Substitutions in a nanobody against a Chryseobacterium antirepressor domain protein

Our target is an antirepressor protein C-terminal domain-containing protein from Chryseobacterium.

Here is the target sequence: MDNKKQKNFFLVNEEDCINYVYTIKQAAEKIDPRNLDDMTLYHFMRVKGMIYKNGFPHKELMKEGYLISKKNNPGDYTTLITPKGLRYVKDIWCKSPDNWLEG

And here is the starting nanobody, numbered sequentially rather than by an antibody scheme: QVQLVESGGGLAKPGGSLRLSCVATGTIIDFPIAGWYRQAPGKDRELVAEIVFSIFIEYADSVKGRFTISRDDAKNAVYLQMSDLKSEDTAVYYCNIDEMSADGDDGEVYNYWGQGTRVTVSS

Structure prediction before any mutation:
């Protein structure tokens, strides 16, 4: 198991530092630990157009500062959620009807 | 068929500065992730700096405060401003760029490496 340590990320042209980013599993635990696990949040984010089928984040979510794609190696990427992204995803999760998973 | 052309390497003294440039030839409209890696003799290649669009930057701890990554999307270019150079910065520096696939729904990216530009820092 690769025990990757989370690294600080900086917003370009800003003095603020992002001290912590979340994996999808960590985000699920923070958003709704009783009803949301990593697989459910992954699928929710796909359905809502936040990530592609392979988990790579949509460009708009990266440009808005919600999601980061961490390149571990070429071809090996991990989707991470910023604190701003966590609030965004949580808001949409909490406002979504119980039937968000149609089909 | 994208090729990356690195330039700006060379010999520097400790405390000196160099500016590396990486220009993509061919048609790249969007490259979400770009970065610089380095490999010193006998060492593994390591991340130096990475930029995601013009939004997020990551630096290796050893270069924070000394190196600055930037990009110019109009020129399809990525830069590394190296200041306060140290002997441990001696390495071959490689540009690495990801281009988003045009095919849509799978989130595929194409990854490109430059051939490398040598930086030598010696007293």
């Amino acid at each position: 198991m690769d025990n990757k340590k989370q690294k600080n990320f900086f917003l370009v042209n800003e003095e603020d530092c992002i001290n912590y980013v979340y994996t999808i599993k960590q985000a699920a635990e923070k958003i709704d630990p009783r009803n949301l696990d990593d697989m459910t949040l992954y699928h929710f984010m796909r359905v809502k157009g936040m990530i592609y089928k392979n988990g790579f984040p949509h460009k708009e979510l990266m440009k808005e500062g919600y999601l980061i794609s961490k390149k571990n190696n070429p071809g090996d990427y991990t989707t991470l959620i910023t604190p701003k992204g966590l609030r965004y995803v949580k808001d949409i999760w909490c406002k979504s009807p119980d039937n968000w998973l149609e089909g | 068929q994208v090729q990356l052309v690195e330039s700006g390497g060379g010999l520097a003294k400790p405390g000196g500065s160099l500016r590396l440039s990486c220009v993509a030839t061919g048609t790249i409209i969007d490259f979400p992730i770009a970065g610089w890696y380095r490999q010193a003799p006998g060492k593994d290649r390591e991340l130096v700096a990475e930029i995601v669009f013009s939004i997020f930057i990551e630096y290796a701890d050893s270069v924070k405060g000394r190196f600055t990554i930037s990009r110019d999307d109009a020129k399809n270019a990525v830069y590394l401003q190296m200041s306060d150079l140290k002997s441990e910065d001696t390495a071959v520096y490689y540009c690495n760029i990801d281009e988003m696939s045009a095919d849509g729904d799978d989130g595929e990216v194409y990854n490109y490496w430059g051939q490398g530009t040598r930086v030598t820092v010696s007293s």

Every structure and every effect on binding here is computationally predicted, not measured.

We begin with N111->D in the binder's CDR3, and the outcome is a predicted loss of binding. The asparagine rests against target P74, whereas the aspartate forms a salt bridge with target K71, and binder E50 loses its contact with that lysine. Binder D98 already pairs with K71, so another acid may add little. We keep the starting design as the parent, our best design so far.

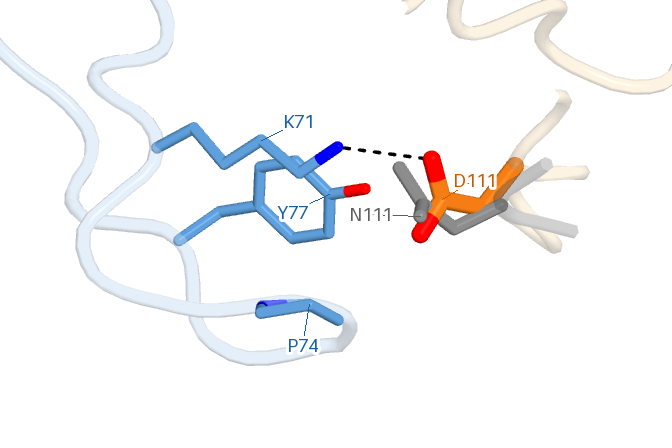
N111->D beside target K71, P74 and Y77, with the old side chain gray, the new one orange and the target residues blue. Throughout, dashed lines are the polar contacts of just the one model drawn; the description keeps to bonds found in a majority of the models.

Next comes F53->Y in CDR2, which pushes predicted binding upward. Both rings lie against K59, M62 and K63 on a target helix. Elsewhere, binder P32 gains contact with target F56, and binder D30 loses its salt bridge to K59. The hydroxyl may suit a site flanked by lysines, though no new hydrogen bond appears. This variant becomes the parent.

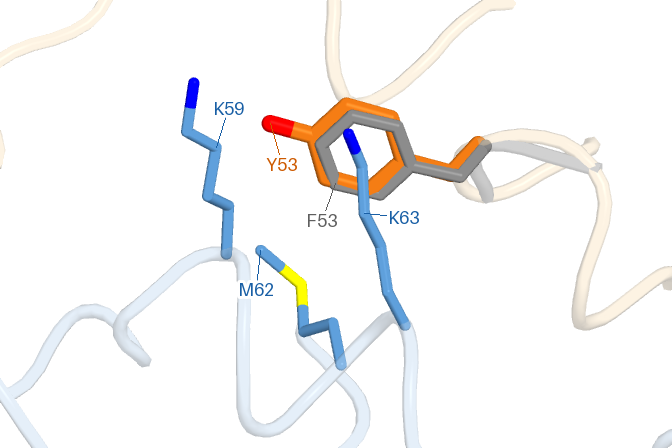
F53->Y with target K59, M62 and K63.

The D30->A variant, in CDR1, is predicted to bind worse. In this parent the aspartate only grazes target K59, and the alanine makes no lasting contact. Perhaps a negative charge near the lysines helps even without a steady salt bridge. D30 stays.

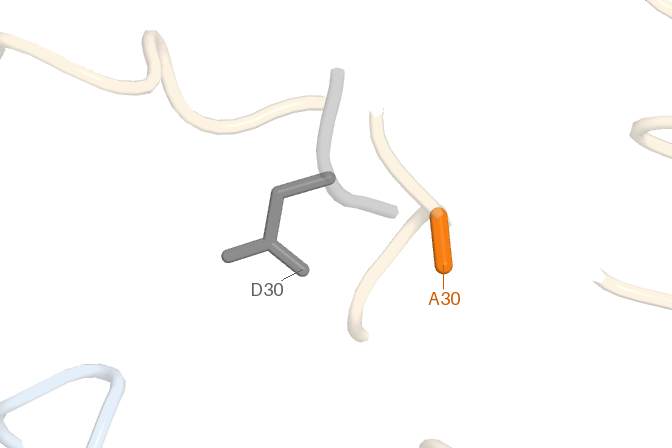
D30->A, with the old binder laid onto the new pose and no target residue close enough to draw.

Now we combine F56->W in CDR2 with N96->H in CDR3, and the outcome is a large predicted loss. Binder F56 touches target F9, L11, I18, G65, I68 and T82, while tryptophan keeps only F9 and I68. The histidine preserves the hydrogen bond to target K71. That suggests the larger ring fits poorly, but we cannot separate the two substitutions, and neither is kept.

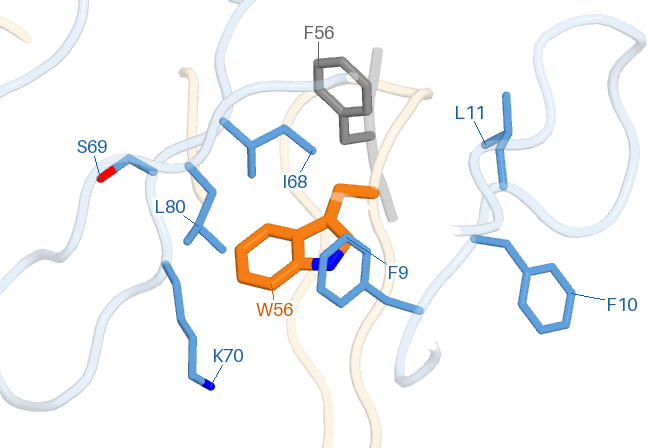
F56->W among target residues including F9, L11 and I68.

Together, Y59->F in CDR2 and G104->L in CDR3 push modelled binding upward. Either ring at binder position 59 sits against target F10. The glycine brushes target Y52, and the leucine finds no steady partner. Binder E50 gains a salt bridge to target K71, but the contacts do not tell us which substitution helps. Both go into the parent.

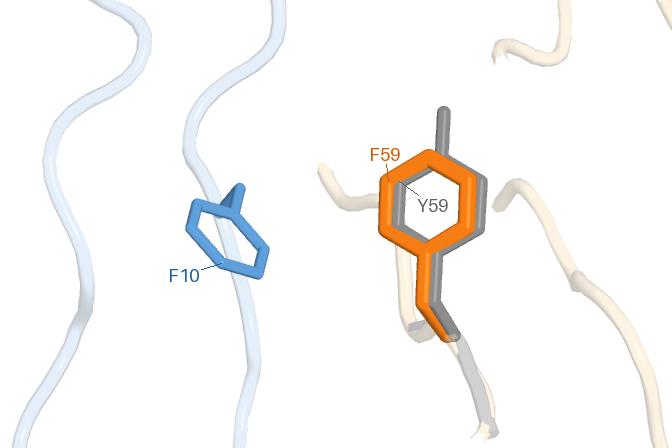
Y59->F beside target F10.

The V52->N variant, in CDR2, is expected to bind better. Valine only skims target M62, I68 and S69. Asparagine settles against M62 and hydrogen bonds to the backbone of S69, although binder E50 loses its new salt bridge. A small amide plausibly satisfies a backbone group on the target strand, which valine's side chain cannot do. We carry N52 forward.

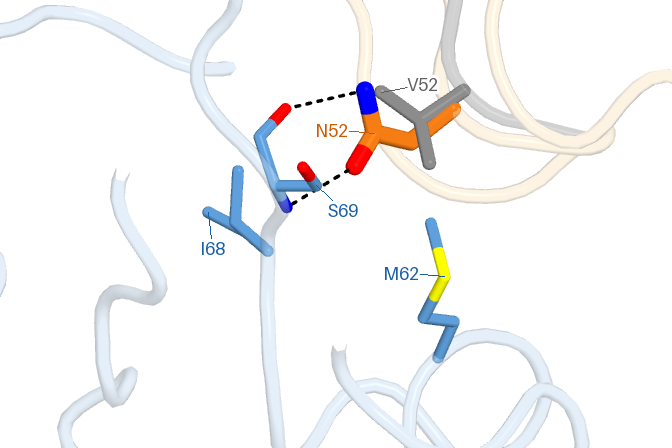
V52->N with target M62, I68 and S69.

The outcome of G107->A, in CDR3, is no real change in predicted binding. Alanine keeps the backbone hydrogen bond to target N54 and adds contact with target Y52. Meanwhile binder D105 leaves Y52 for target R46 and K53. The gains and losses may cancel, and the parent keeps its glycine.

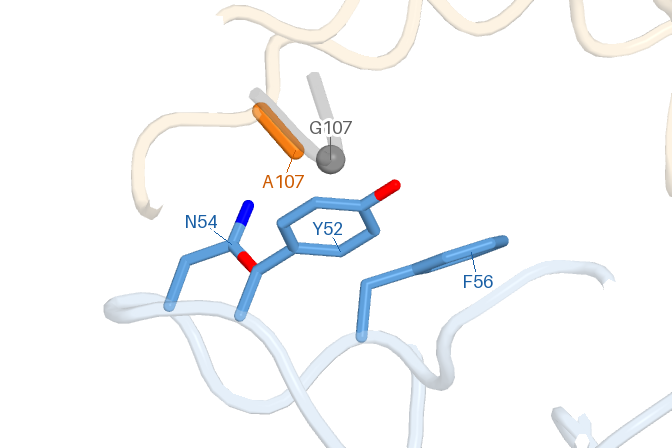
G107->A near target Y52, N54 and F56.

Basically, the reversal Y53->F pushes computed binding downward. The ring still meets target K59, M62 and K63, and no other contact changes, so the contacts offer no explanation. Still, the predictions have now preferred tyrosine in two different backgrounds, and it stays.

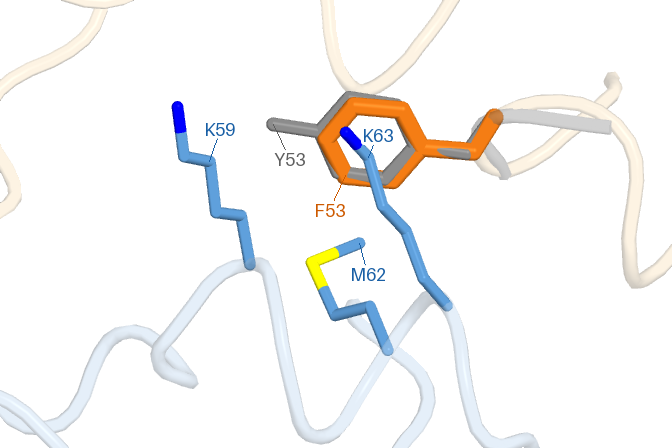
Y53->F with target K59, M62 and K63.

The D98->W variant, in CDR3, is predicted to bind far worse. The aspartate nestles against target K71 and Y77, making a salt bridge with the first and a hydrogen bond with the second. Tryptophan touches target K71 and G75 but makes neither bond, and binder I33 loses Y77 as well. This site seems to need a compact acid, so we keep D98.

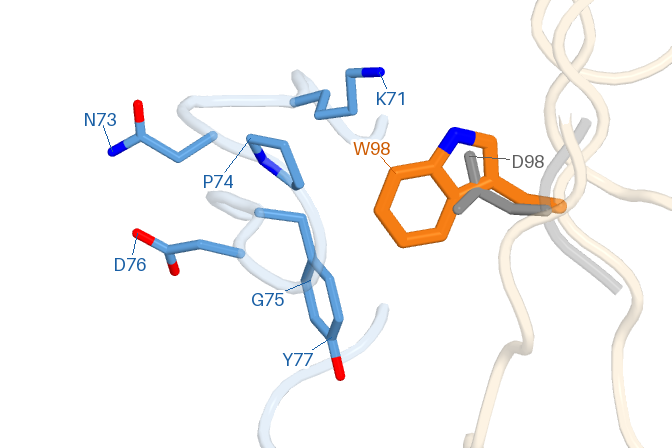
D98->W among target residues including K71, G75 and Y77.

With S54->H, in CDR2, the predicted outcome is essentially unchanged binding. Serine and histidine both scarcely reach target V12, which may be why the swap matters so little. The salt bridge to target K59 passes from binder D30 to binder D105. The parent stands.

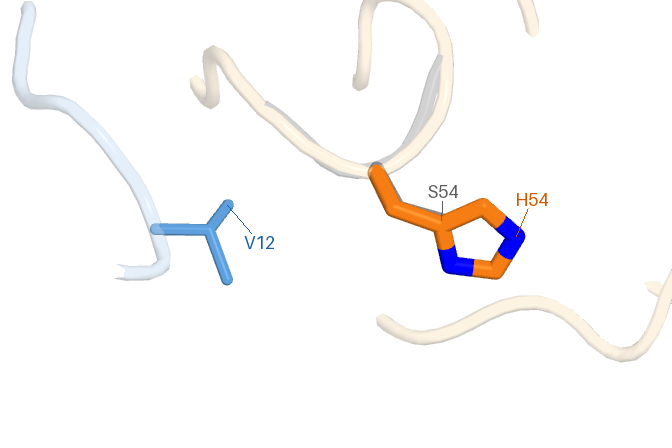
S54->H beside target V12.

In CDR1, I33->K pushes predicted binding sharply downward. Isoleucine lies against target F56, S69 and Y77. Lysine keeps those neighbors, reaches target K71 and even hydrogen bonds to the S69 backbone. But it brings a positive charge among aromatic rings and beside another lysine, which probably costs more than the bond returns. We keep I33.

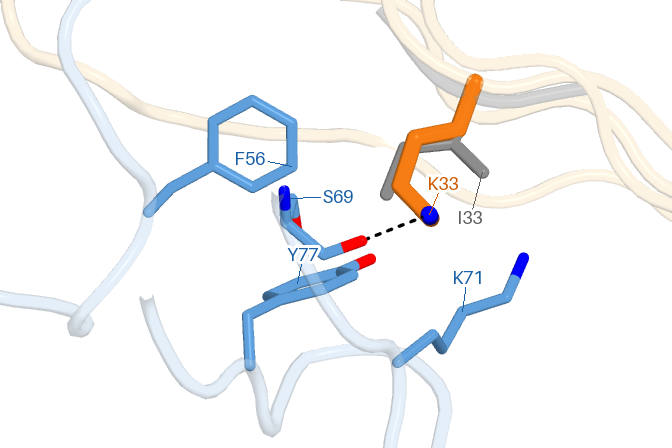
I33->K with target F56, S69, K71 and Y77.

The variant with Y53->Q and N111->Y is expected to bind far worse. Glutamine holds on to target M62 but lets go of K59 and K63, while the new tyrosine touches target P74 and G75. Binder I33, N52 and F59 each lose a contact too. Losing the ring at 53 may contribute, though this trial does not isolate it. Neither substitution is kept.

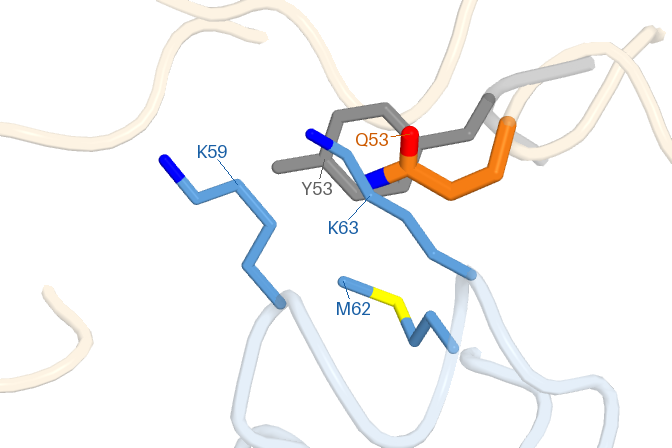
Y53->Q with target K59, M62 and K63.

The outcome of pairing I33->K with the CDR2 substitution I57->T is a large predicted loss. In the parent, I57 leans on target V12 and shares a backbone hydrogen bond with target F10. The variant cannot be placed reliably on the target, so we cannot read its contacts. I33->K was already very costly alone, which leaves the threonine's effect unknown. The parent is unchanged.

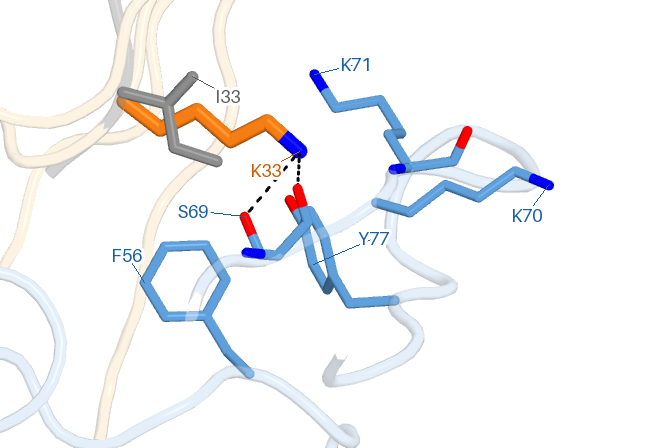
I33->K with target F56, S69, K70, K71 and Y77.

Taken together, Y53->M and I57->L push modelled binding far downward. Methionine meets the same helix residues as tyrosine, and leucine keeps the contacts with target F10 and V12, so the direct contacts do not explain the drop. Farther off, binder N52 loses target M62, binder F59 loses target F10, and binder D105 loses its hydrogen bond to target Y52. We cannot assign the blame, and we drop both.

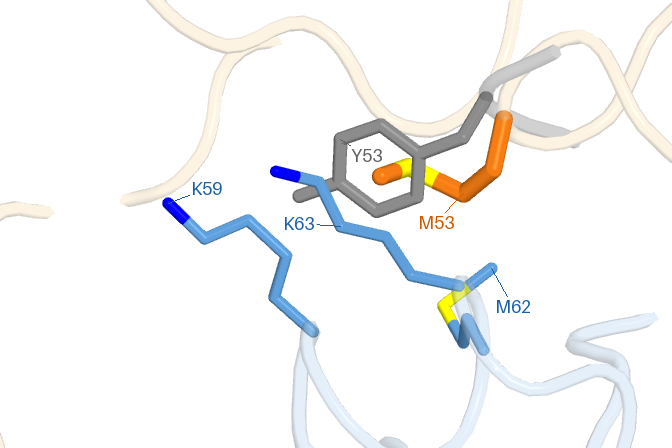
Y53->M with target K59, M62 and K63.

The G107->L variant is predicted to bind worse. Leucine presses against target Y52 and F56, but the backbone hydrogen bond to target N54 disappears, as does binder D105's hold on Y52. Alanine kept the N54 bond and was tolerated, so this loop may have room for only a small residue. Glycine stays.

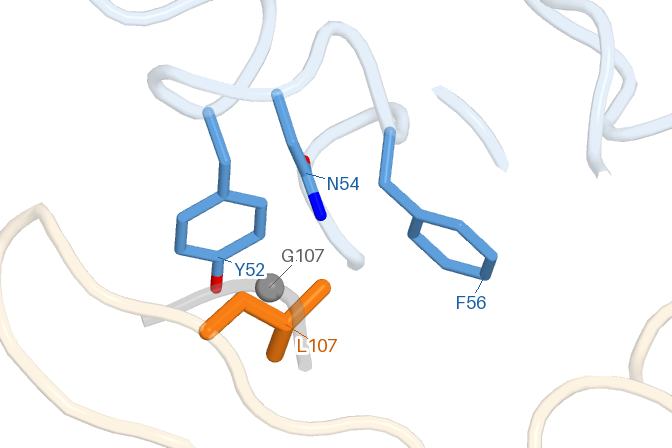
G107->L near target Y52, N54 and F56.

For D105->T with V109->S, both in CDR3, the outcome is a large loss of computed binding. The aspartate hydrogen bonds to target Y52, whereas threonine merely brushes target K53. Valine sits against target F56 and Y77, whereas serine hardly reaches N54 and Y77. A polar and a hydrophobic contact vanish together, and either could matter. We keep the parent.

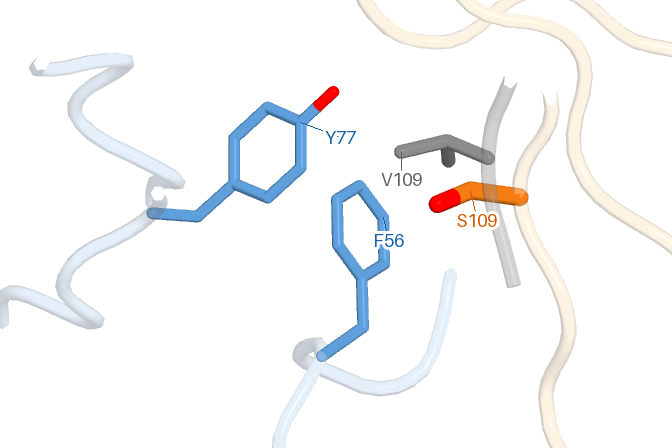
V109->S beside target F56 and Y77.

Basically, Y53->V pushes predicted binding downward. Valine still touches target M62 and K63 but no longer K59, and binder D105 loses its hydrogen bond to target Y52. The shorter side chain presumably covers less of the helix, although reach cannot be everything, since phenylalanine also fell behind. Tyrosine remains.

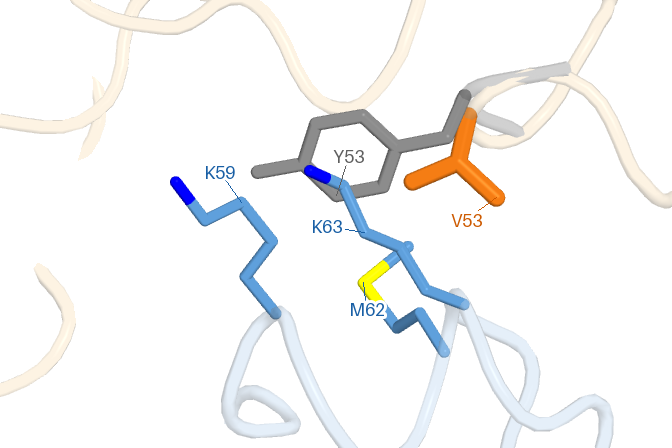
Y53->V with target K59, M62 and K63.

The F56->I variant, in the binder's CDR2, is predicted to bind better. Phenylalanine contacts a broad, largely hydrophobic patch including target F9, L11, I18 and I68, while isoleucine only grazes L11. Binder I55 loses its backbone hydrogen bond with target V12, but binder I57 now meets I68, and binder E50 hydrogen bonds to the backbone of target K71. Perhaps the smaller side chain lets this stretch settle differently, which would fit tryptophan's poor showing in its paired trial. This becomes the parent.

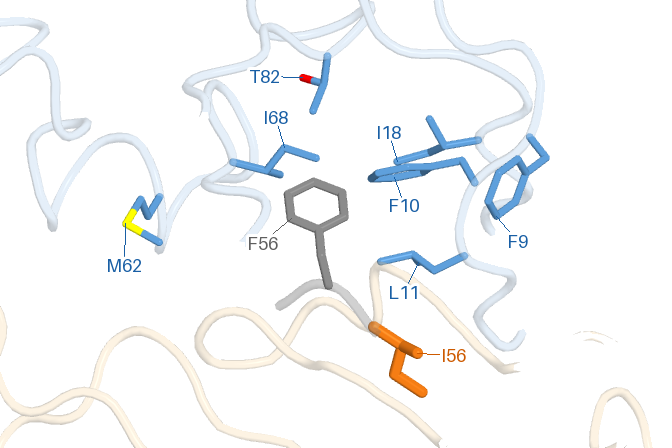
F56->I among target residues including F9, L11, I18 and I68.

That parent is our best design overall. It carries V52->N, F53->Y, F56->I, Y59->F and G104->L, has a confidently modelled interface, and is predicted to bind far better than the start.

Here is its sequence: QVQLVESGGGLAKPGGSLRLSCVATGTIIDFPIAGWYRQAPGKDRELVAEINYSIIIEFADSVKGRFTISRDDAKNAVYLQMSDLKSEDTAVYYCNIDEMSADLDDGEVYNYWGQGTRVTVSS

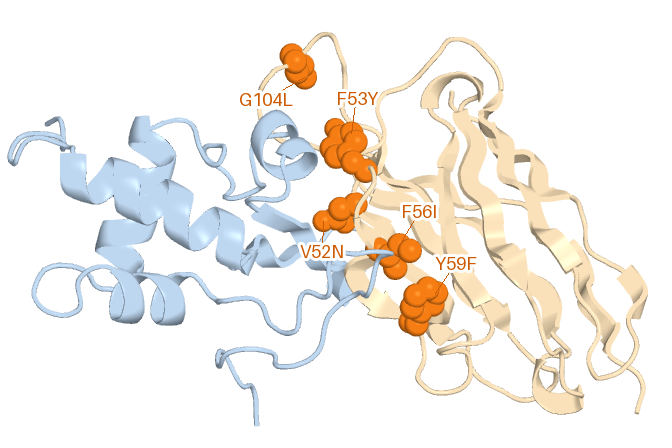
The whole final complex, with the target pale blue, the binder pale orange and the side chains that differ from the start as orange spheres.

So what does this target want? Around target K71 and Y77, the predictions favor a compact acid at binder position 98, accompanied by a hydrogen bond from binder N96. Against target F56 and Y77, they favor hydrophobic side chains, as in binder I33 and, less certainly, V109. Along the target helix they prefer tyrosine at binder position 53, with binder D30 near target K59 and binder N52 bonding to the target's S69 backbone. They also favor isoleucine over phenylalanine at binder position 56, with its neighbors I55 and I57 doing the packing, and glycine or alanine at 107 to keep the bond to target N54.

The predictions argue against lysine at binder position 33, bulk at 98 or 107, an extra acid at 111, and giving up D30 or Y53. They also suggest judging a substitution by the whole interface, because a side chain can gain contacts while predicted binding falls, or shed them while it rises.